# Fitting a nanobody to bacterial peptide deformylase

The surface this nanobody covers is a patchwork of short helices and loops, with nonpolar and charged side chains close together. It belongs to bacterial peptide deformylase, the enzyme that removes the formyl group from newly made proteins.

Target sequence: MPKRSTHGHTAHTAHLGHTLRTDAPTGAPRSDTFRALSLGKVLTHPDPRLQGASVELDPCARFVVALAELLVTTMRVSPACIGLAAPQIGEPSRVFCMDVTGHRQAQSCAGLVVMVNPKIVERRGHTRMREGCLSVPDLTGNVVRAREVVVEGYEPGTGKLLRVEADAMEARCLQHEIDHLDGMLFVDRVMYPERELFARKTYA

Starting nanobody: QVQLVESGGGLVRTGGSLRLSCAASGSILDGSHFKWYRQAPGLQREWIATIFSPDITLYASSVEGRFTGSRENEETVYLYLNNLEPEDTAVYYCEVIDLIPDRSYWGQGTQVTVSS

Co-folded model of the target and the binder:
């Protein structure tokens, strides 16, 4: 789930999975090892794979560890990105990552969260806030989510049970990322699209 | 409880057209929206369109320009399938999404077969 930071310092100096980065070394060859071979390509609407359901995996599988690393790397190099789910890079698996550290609207913060087979086990309250998504670059919309959630899932590699109690931006991001695993984009959650689904003005 | 019934499928020649319908019964679906999917044998279900309102429909790239969604009222949507090709052969499913409570309902599907 992308977010603009008012401080700007959460933006990475490396951008996207291709060679064009603001901080690329002058005269450097195109041998940057993370750009093409270690980054996921983020799919965008209207790619139908974004709206397919994802399948559960064995949290201890080597593939899941590799997928988790790919998700985190892709999230970190994507400008203003605070969460990424596997279907957004074309992998229909129930794995996501997120990190709301430093976000102005965050209250609870578990730092980097990477979960396999997540499930929302508790919800409380409602709150409405504007959302955007790397996979829907042309739109934002107002979305009602639970104000607080408890999410359980499994740590990649170890299979350890994880439990995250979250509020504010962290709760919103958890719900946004888990929706991706169910084939739901934030646009599916906009109650009154005529009034609350907006074009992005920069390059929408 | 909401029940969905898709209809309008059938056999059609390449280049032909069909109108699918999806009708919800049993309750008023204020604020709800409908999604269309298709599933060919041996393939995963593919999202095709999301119909929010009479004026707002989103389409998958695979069908944009050929398929048109419309919403007659809160309980009924249509999907107009034009310029059909054999690759469009599939069972077409409709889903309705209630946001409050957060629930979705599926129909049983309607078969579309496009002959060459």
């Amino acid at each position: 789930m992308p977010k603009r930071s008012t401080h700007g310092h959460t933006a990475h100096t490396a951008h996207l999975g291709h060679t064009l980065r603001t901080d690329a070394p002058t005269g450097a060859p195109r041998s940057d090892t993370f750009r093409a071979l270690s980054l996921g390509k983020v799919l965008t609407h209207p790619d139908p794979r974004l709206q397919g359901a994802s399948v559960e995996l064995d949290p201890c599988a080597r593939f899941v560890v590799a997928l988790a690393e790919l998700l985190v790397t892709t999230m970190r190099v994507s400008p203003a990105c605070i969460g990424l789910a596997a279907p957004q890079i074309g992998e229909p698996s129930r794995v996501f990552c997120m990190d709301v550290t430093g976000h102005r609207q965050a209250q609870s913060c578990a730092g980097l969260v990477v979960m396999v087979n997540p499930k929302i086990v508790e919800r409380r309250g409602h709150t409405r806030m504007r959302e955007g998504c790397l996979s829907v670059p042309d739109l934002t919309g107002n979305v009602v989510r639970a104000r607080e959630v408890v999410v359980e899932g499994y740590e990649p590699g170890t299979g350890k049970l994880l439990r995250v109690e979250a509020d504010a931006m962290e709760a919103r991001c958890l719900q946004h990322e888990i929706d991706h695993l169910d084939g739901m984009l934030f646009v599916d959650r906009v109650m009154y699209p005529e009034r609350e689904l907006f074009a992005r003005k920069t390059y929408a | 409880q909401v029940q969905l019934v898709e209809s309008g499928g059938g056999l059609v020649r390449t280049g032909g057209s069909l109108r699918l319908s999806c009708a919800a019964s049993g309750s008023i679906l204020d604020g709800s929206h409908f999604k269309w999917y298709r599933q060919a044998p041996g393939l995963q279900r593919e999202w095709i369109a999301t119909i929010f309102s009479p004026d707002i429909t989103l389409y998958a790239s695979s069908v944009e320009g050929r398929f048109t969604g419309s919403r007659e009222n809160e309980e009924t949507v249509y999907l107009y399938l034009n310029n059909l090709e054999p690759e469009d052969t599939a069972v077409y499913y409709c889903e309705v999404i209630d946001l409050i409570p957060d629930r979705s309902y599926w129909g049983q599907g309607t078969q579309v077969t496009v002959s060459s």

Residues are numbered sequentially along each chain, not by an antibody scheme. All structures and binding effects here are computed, and only experiments could confirm them. Each design is made from, and compared with, the best one so far, called the reference.

## Design 1

Problem: What follows from T50N and Y59W, both in the binder's CDR2?

Solution: Predicted binding is essentially unchanged, and the start remains the reference. Thr50 only grazes the target's Gln51 and Asp188, whereas Asn50 hydrogen bonds to Asp188. Trp59, like the tyrosine, stays peripheral. The pose shifts and adds contacts elsewhere, but binder Lys35 loses its bond to target Gln51 and binder Ile100 leaves target Met191. Gains and losses may cancel.

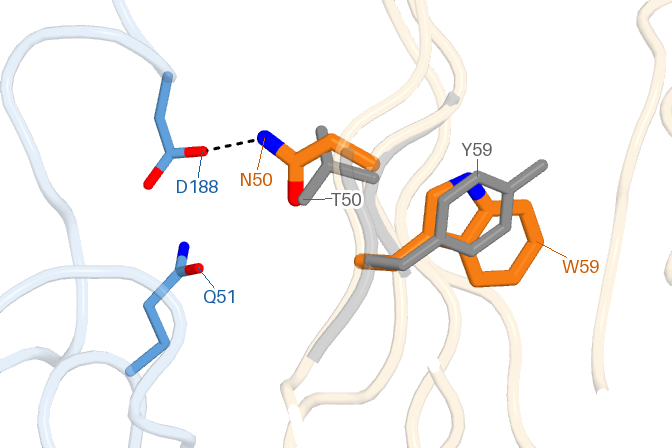
T50N and Y59W with target Gln51 and Asp188; old side chains are gray, new ones orange and target residues blue. Here and below, any dashes link polar atoms that lie close in one sampled model; some don't hold up in repeat predictions, and the text doesn't count them.

## Design 2

Problem: How does Y59M fare, replacing that CDR2 ring with a flexible chain?

Solution: Predicted binding is much stronger, making this the reference. Tyr59 skims the target's His45 and Pro46, and Met59 skims only Pro46, so direct contact does not explain the gain. The pose shifts, with binder Tyr37 bonding to the target's Gln51 backbone and binder Ser61 resting against Pro46. Methionine may let the framework settle more closely.

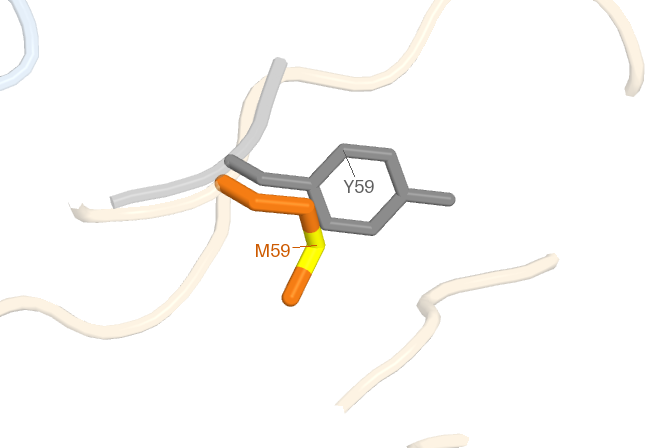
Y59M, with no target residue near enough to draw.

## Design 3

Problem: What does H33D do in CDR1?

Solution: The design ranks far lower. In the reference, His33 lies against the target's Asp188 and hydrogen bonds to it; with Asp33, no reliable binding arrangement emerges. Repulsion between neighboring carboxylates is a likely cause.

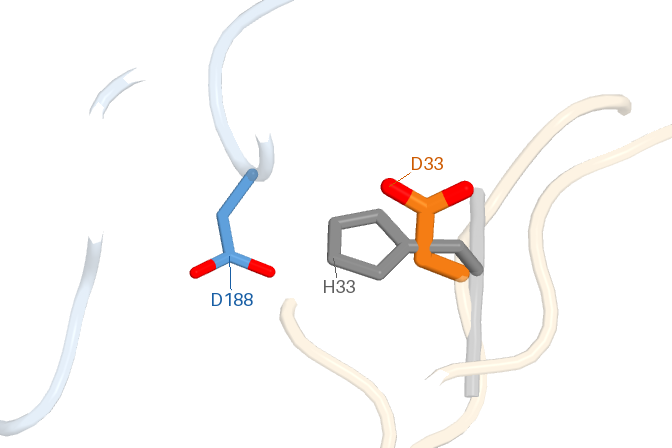
H33D laid onto the reference pose, with target Asp188.

## Design 4

Problem: Does I100L in CDR3 alter the ranking?

Solution: It ranks about level, so the reference stays. Both isomers lie against the target's Met191, suggesting that this greasy contact is indifferent to branching.

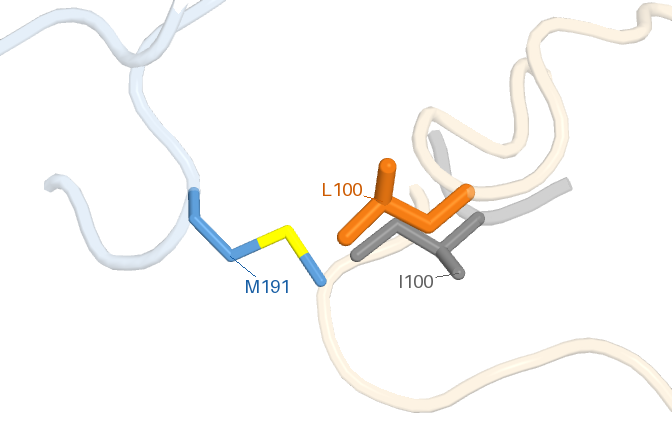
I100L with target Met191, the old binder laid onto the new pose.

## Design 5

Problem: What comes of adding a hydroxyl in CDR2 through F52Y?

Solution: Predicted binding is sharply reduced. Tyr52 keeps phenylalanine's contacts with the target's Val187 and Pro193 and adds a hydrogen bond to the Val187 backbone. However, the bonds from binder His33 to target Asp188 and binder Tyr37 to target Gln51 disappear. Accommodating the hydroxyl may cost more than its bond repays.

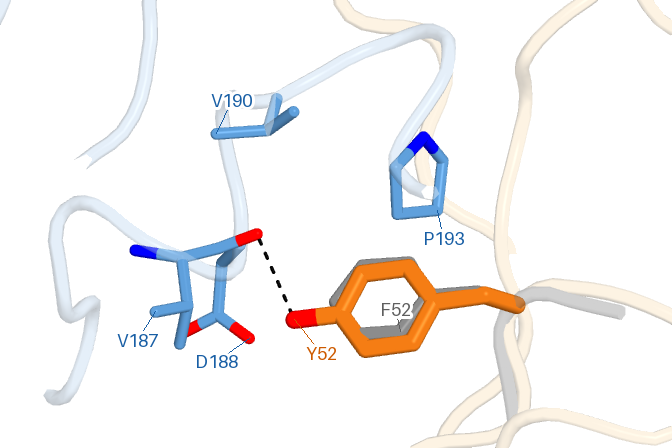
F52Y with target Val187, Asp188, Val190 and Pro193, the old binder laid onto the new pose.

## Design 6

Problem: How do H33R in CDR1 and L99D in CDR3 perform together?

Solution: The pair ranks much lower, with no dependable pose. Previously, His33 bonds to the target's Asp188 and Leu99 leans on its Arg189 and Met191. Burying a charge in leucine's place could be costly, but this design cannot separate the two mutations.

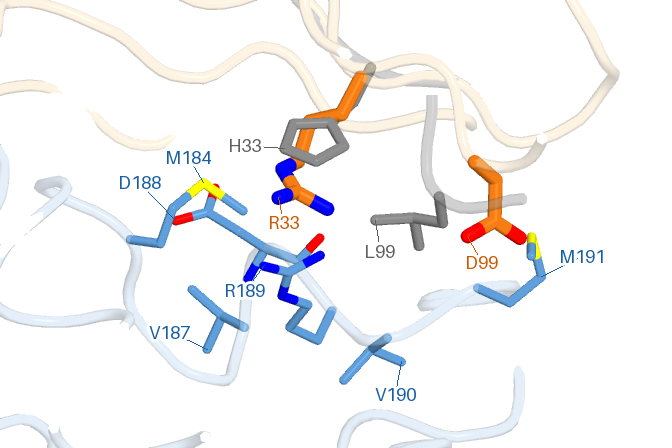
L99D and H33R laid onto the reference pose, with target Met184 and Val187 through Met191.

## Design 7

Problem: What is the effect of S53G in CDR2 with L99R in CDR3?

Solution: Predicted binding is far weaker, and the pose is uncertain. Ser53 only brushes the target's Glu194 in the reference. Glycine may loosen CDR2, while Arg99 would replace leucine's nonpolar contact with a positive charge beside target Arg189. Either could contribute.

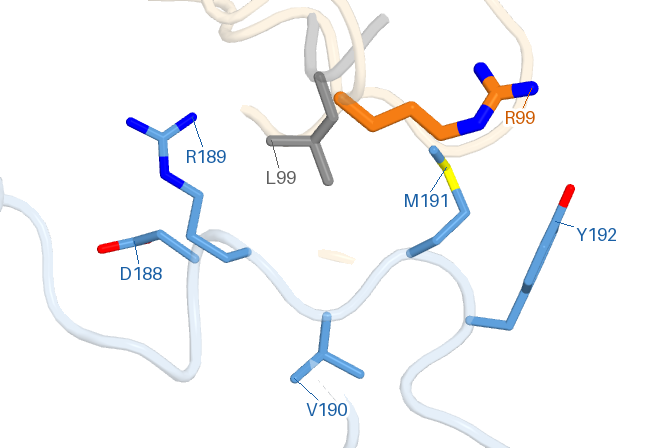
L99R laid onto the reference pose, with target Asp188 through Tyr192.

## Design 8

Problem: Where do F52W in CDR2 and L99I in CDR3 leave the binder?

Solution: It falls far below the reference. Trp52 still meets the target's Val187 and Pro193, Ile99 adds target Val190 to leucine's partners, and binder Ile100 reaches target Val144. Yet binder His33 and Tyr37 lose the same bonds as with F52Y. That recurrence suggests a larger ring fits poorly, though L99I may share responsibility.

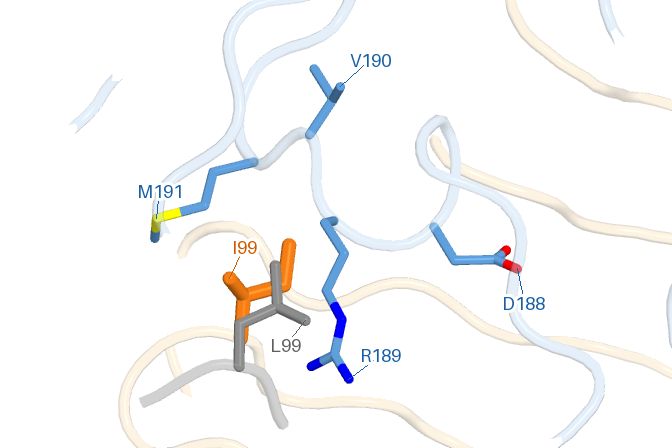
L99I with target Asp188, Arg189, Val190 and Met191.

## Design 9

Problem: What happens with G31V in CDR1 and D102L in CDR3?

Solution: Predicted binding drops steeply, and no convincing pose is found. Leucine cannot maintain Asp102's salt bridge to the target's Arg189. Valine might also strain the loop where Gly31 grazes target Met191, so the cause remains unassigned.

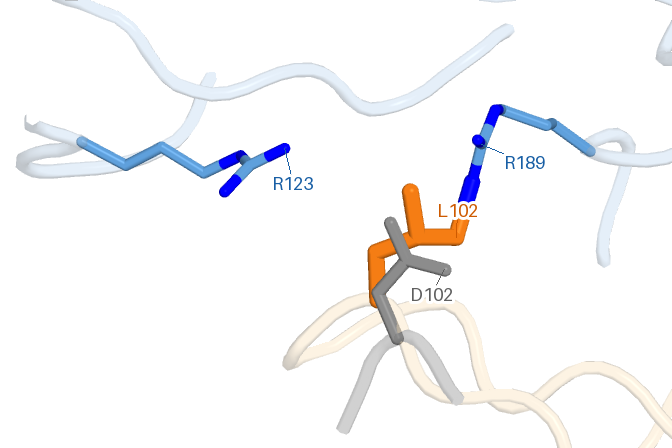
D102L with target Arg123 and Arg189.

## Design 10

Problem: How does CDR2 respond to the smaller residues of T50S and I56G?

Solution: The design ranks far lower and lacks a trustworthy pose. Thr50 has only glancing contacts, whereas Ile56 covers the target's Pro193 and Glu194. Losing that cover is a plausible explanation, although neither mutation is tested alone.

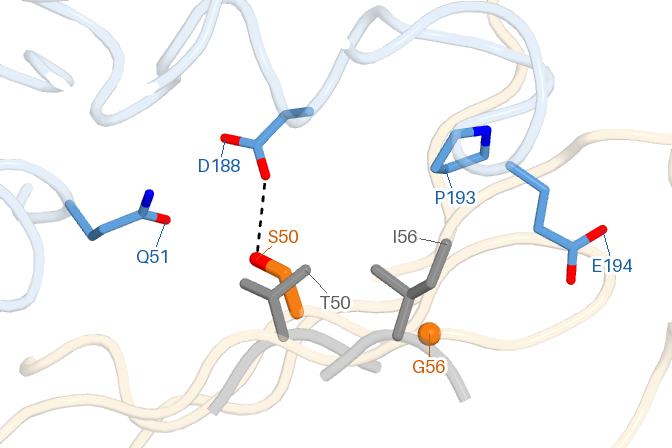
I56G and T50S with target Gln51, Asp188, Pro193 and Glu194.

## Design 11

Problem: What results from pairing H33R in CDR1 with S104R in CDR3?

Solution: Predicted binding is improved, and both mutations enter the reference. Where His33 bonds to the target's Asp188, the longer Arg33 reaches the backbone of Asp188, Val190 and Met191. Ser104 has no stable partner, but Arg104 bonds to the target's Asp182 backbone and lies against Met184. Binder Phe52 also gains contact with target Asp188.

Arginine's hydrogen bond donors suit backbone carbonyls, so both mutations may help. Arg33's acceptance here also points toward L99D as the problem in design 6.

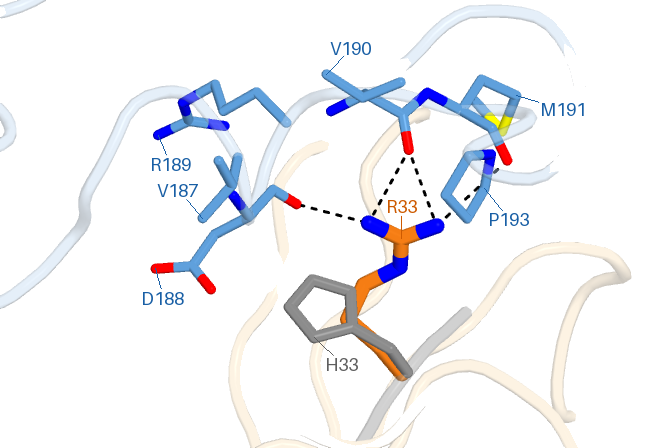
H33R with target Val187 through Met191 and Pro193.

## Design 12

Problem: What do F52I in CDR2 and L99G in CDR3 bring?

Solution: Predicted binding is much weaker. Ile52 retains target Pro193 but gives up Val187 and Asp188, while Gly99 loses leucine's hold on target Arg189 and Met191. Binder Arg33 rearranges its bonds, and binder Ile56 leaves target Glu194. Both mutations remove nonpolar bulk, probably leaving gaps.

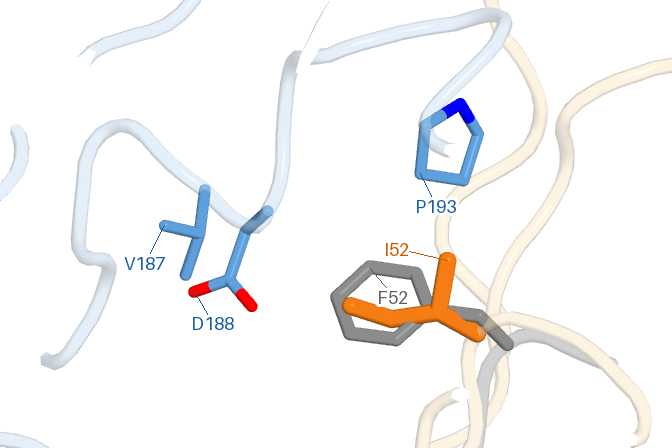
F52I with target Val187, Asp188 and Pro193.

## Design 13

Problem: How does an aromatic ring in CDR3, I100F, compare?

Solution: Predicted binding holds roughly steady, and the reference keeps Ile100. Phe100 preserves the contact with target Met191 and adds Val144, without evident benefit. The position appears tolerant of different hydrophobic shapes.

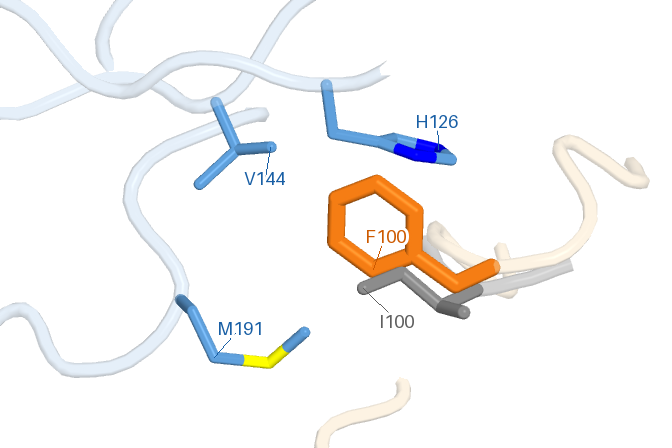
I100F with target His126, Val144 and Met191.

## Design 14

Problem: What does reversing a CDR3 charge with R104D do?

Solution: The design ranks lower. Asp104 keeps neither arginine's bond to the target's Asp182 backbone nor its contact with Met184, and a new contact between binder Lys35 and target Asp188 does not compensate. This supports a role for Arg104, though aspartate's negative charge may carry its own penalty.

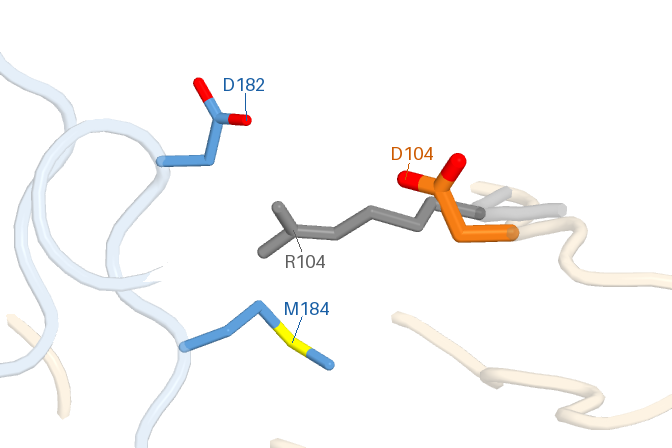
R104D with target Asp182 and Met184.

## Design 15

Problem: How do the adjacent CDR2 mutations T57V and L58F fare?

Solution: Predicted binding is stronger, and this becomes the reference. Leu58 contacts the target's His45, while the broader Phe58 also reaches Leu139 and Val187. Binder Ser53 regains a hydrogen bond to target Glu194. Neither threonine nor valine at position 57 steadily touches the target, so Phe58 is the likelier contributor, though it is not tested alone.

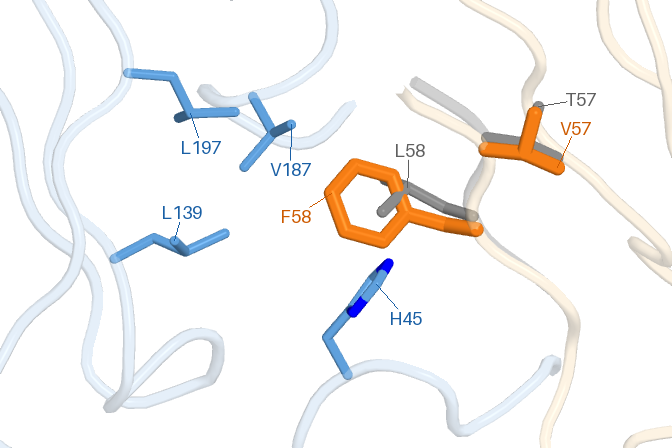
L58F and T57V with target His45, Leu139, Val187 and Leu197.

## What this target wants from a binder

The best design is design 15, carrying H33R, T57V, L58F, Y59M and S104R. It ranks far above the start, with a confidently predicted interface.

Final nanobody: QVQLVESGGGLVRTGGSLRLSCAASGSILDGSRFKWYRQAPGLQREWIATIFSPDIVFMASSVEGRFTGSRENEETVYLYLNNLEPEDTAVYYCEVIDLIPDRRYWGQGTQVTVSS

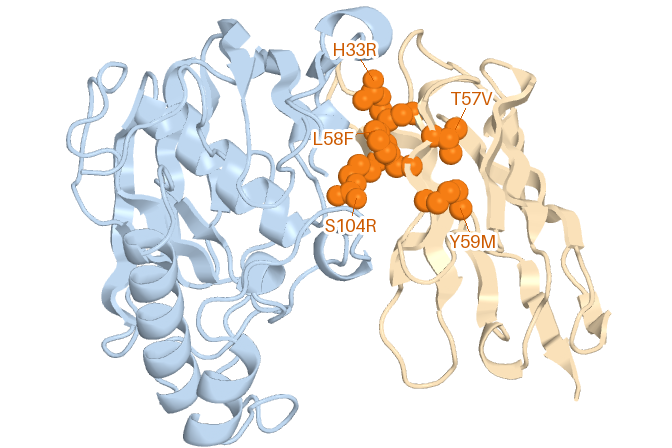
The final complex, with the target pale blue, the binder pale orange and side chains differing from the start as orange spheres.

The predictions favor hydrogen bond donors along the target's Asp182 to Met191 stretch: binder Arg33 and Arg104 for its backbone, and Lys35 for a salt bridge with Asp188. Binder Asp102 supplies the complementary charge for target Arg189.

They also favor fitted nonpolar side chains: binder Phe52 and Ile56 around target Pro193, Phe58 across target His45, Leu139 and Val187, and Leu99 against target Arg189 and Met191. Binder position 100 accepts isoleucine, leucine or phenylalanine. Framework residues Tyr37, Trp47 and Ser61 hold the target's His45 to Gln51 region, and methionine at binder position 59 seems to help indirectly.

The predictions disfavor aspartate at binder positions 33 and 104 and tyrosine at 52. Other replacements of Phe52, and those of Ile56, Leu99 or Asp102, also look risky, although that evidence comes from paired mutations. An added contact is a poor bargain when it disrupts its neighbors.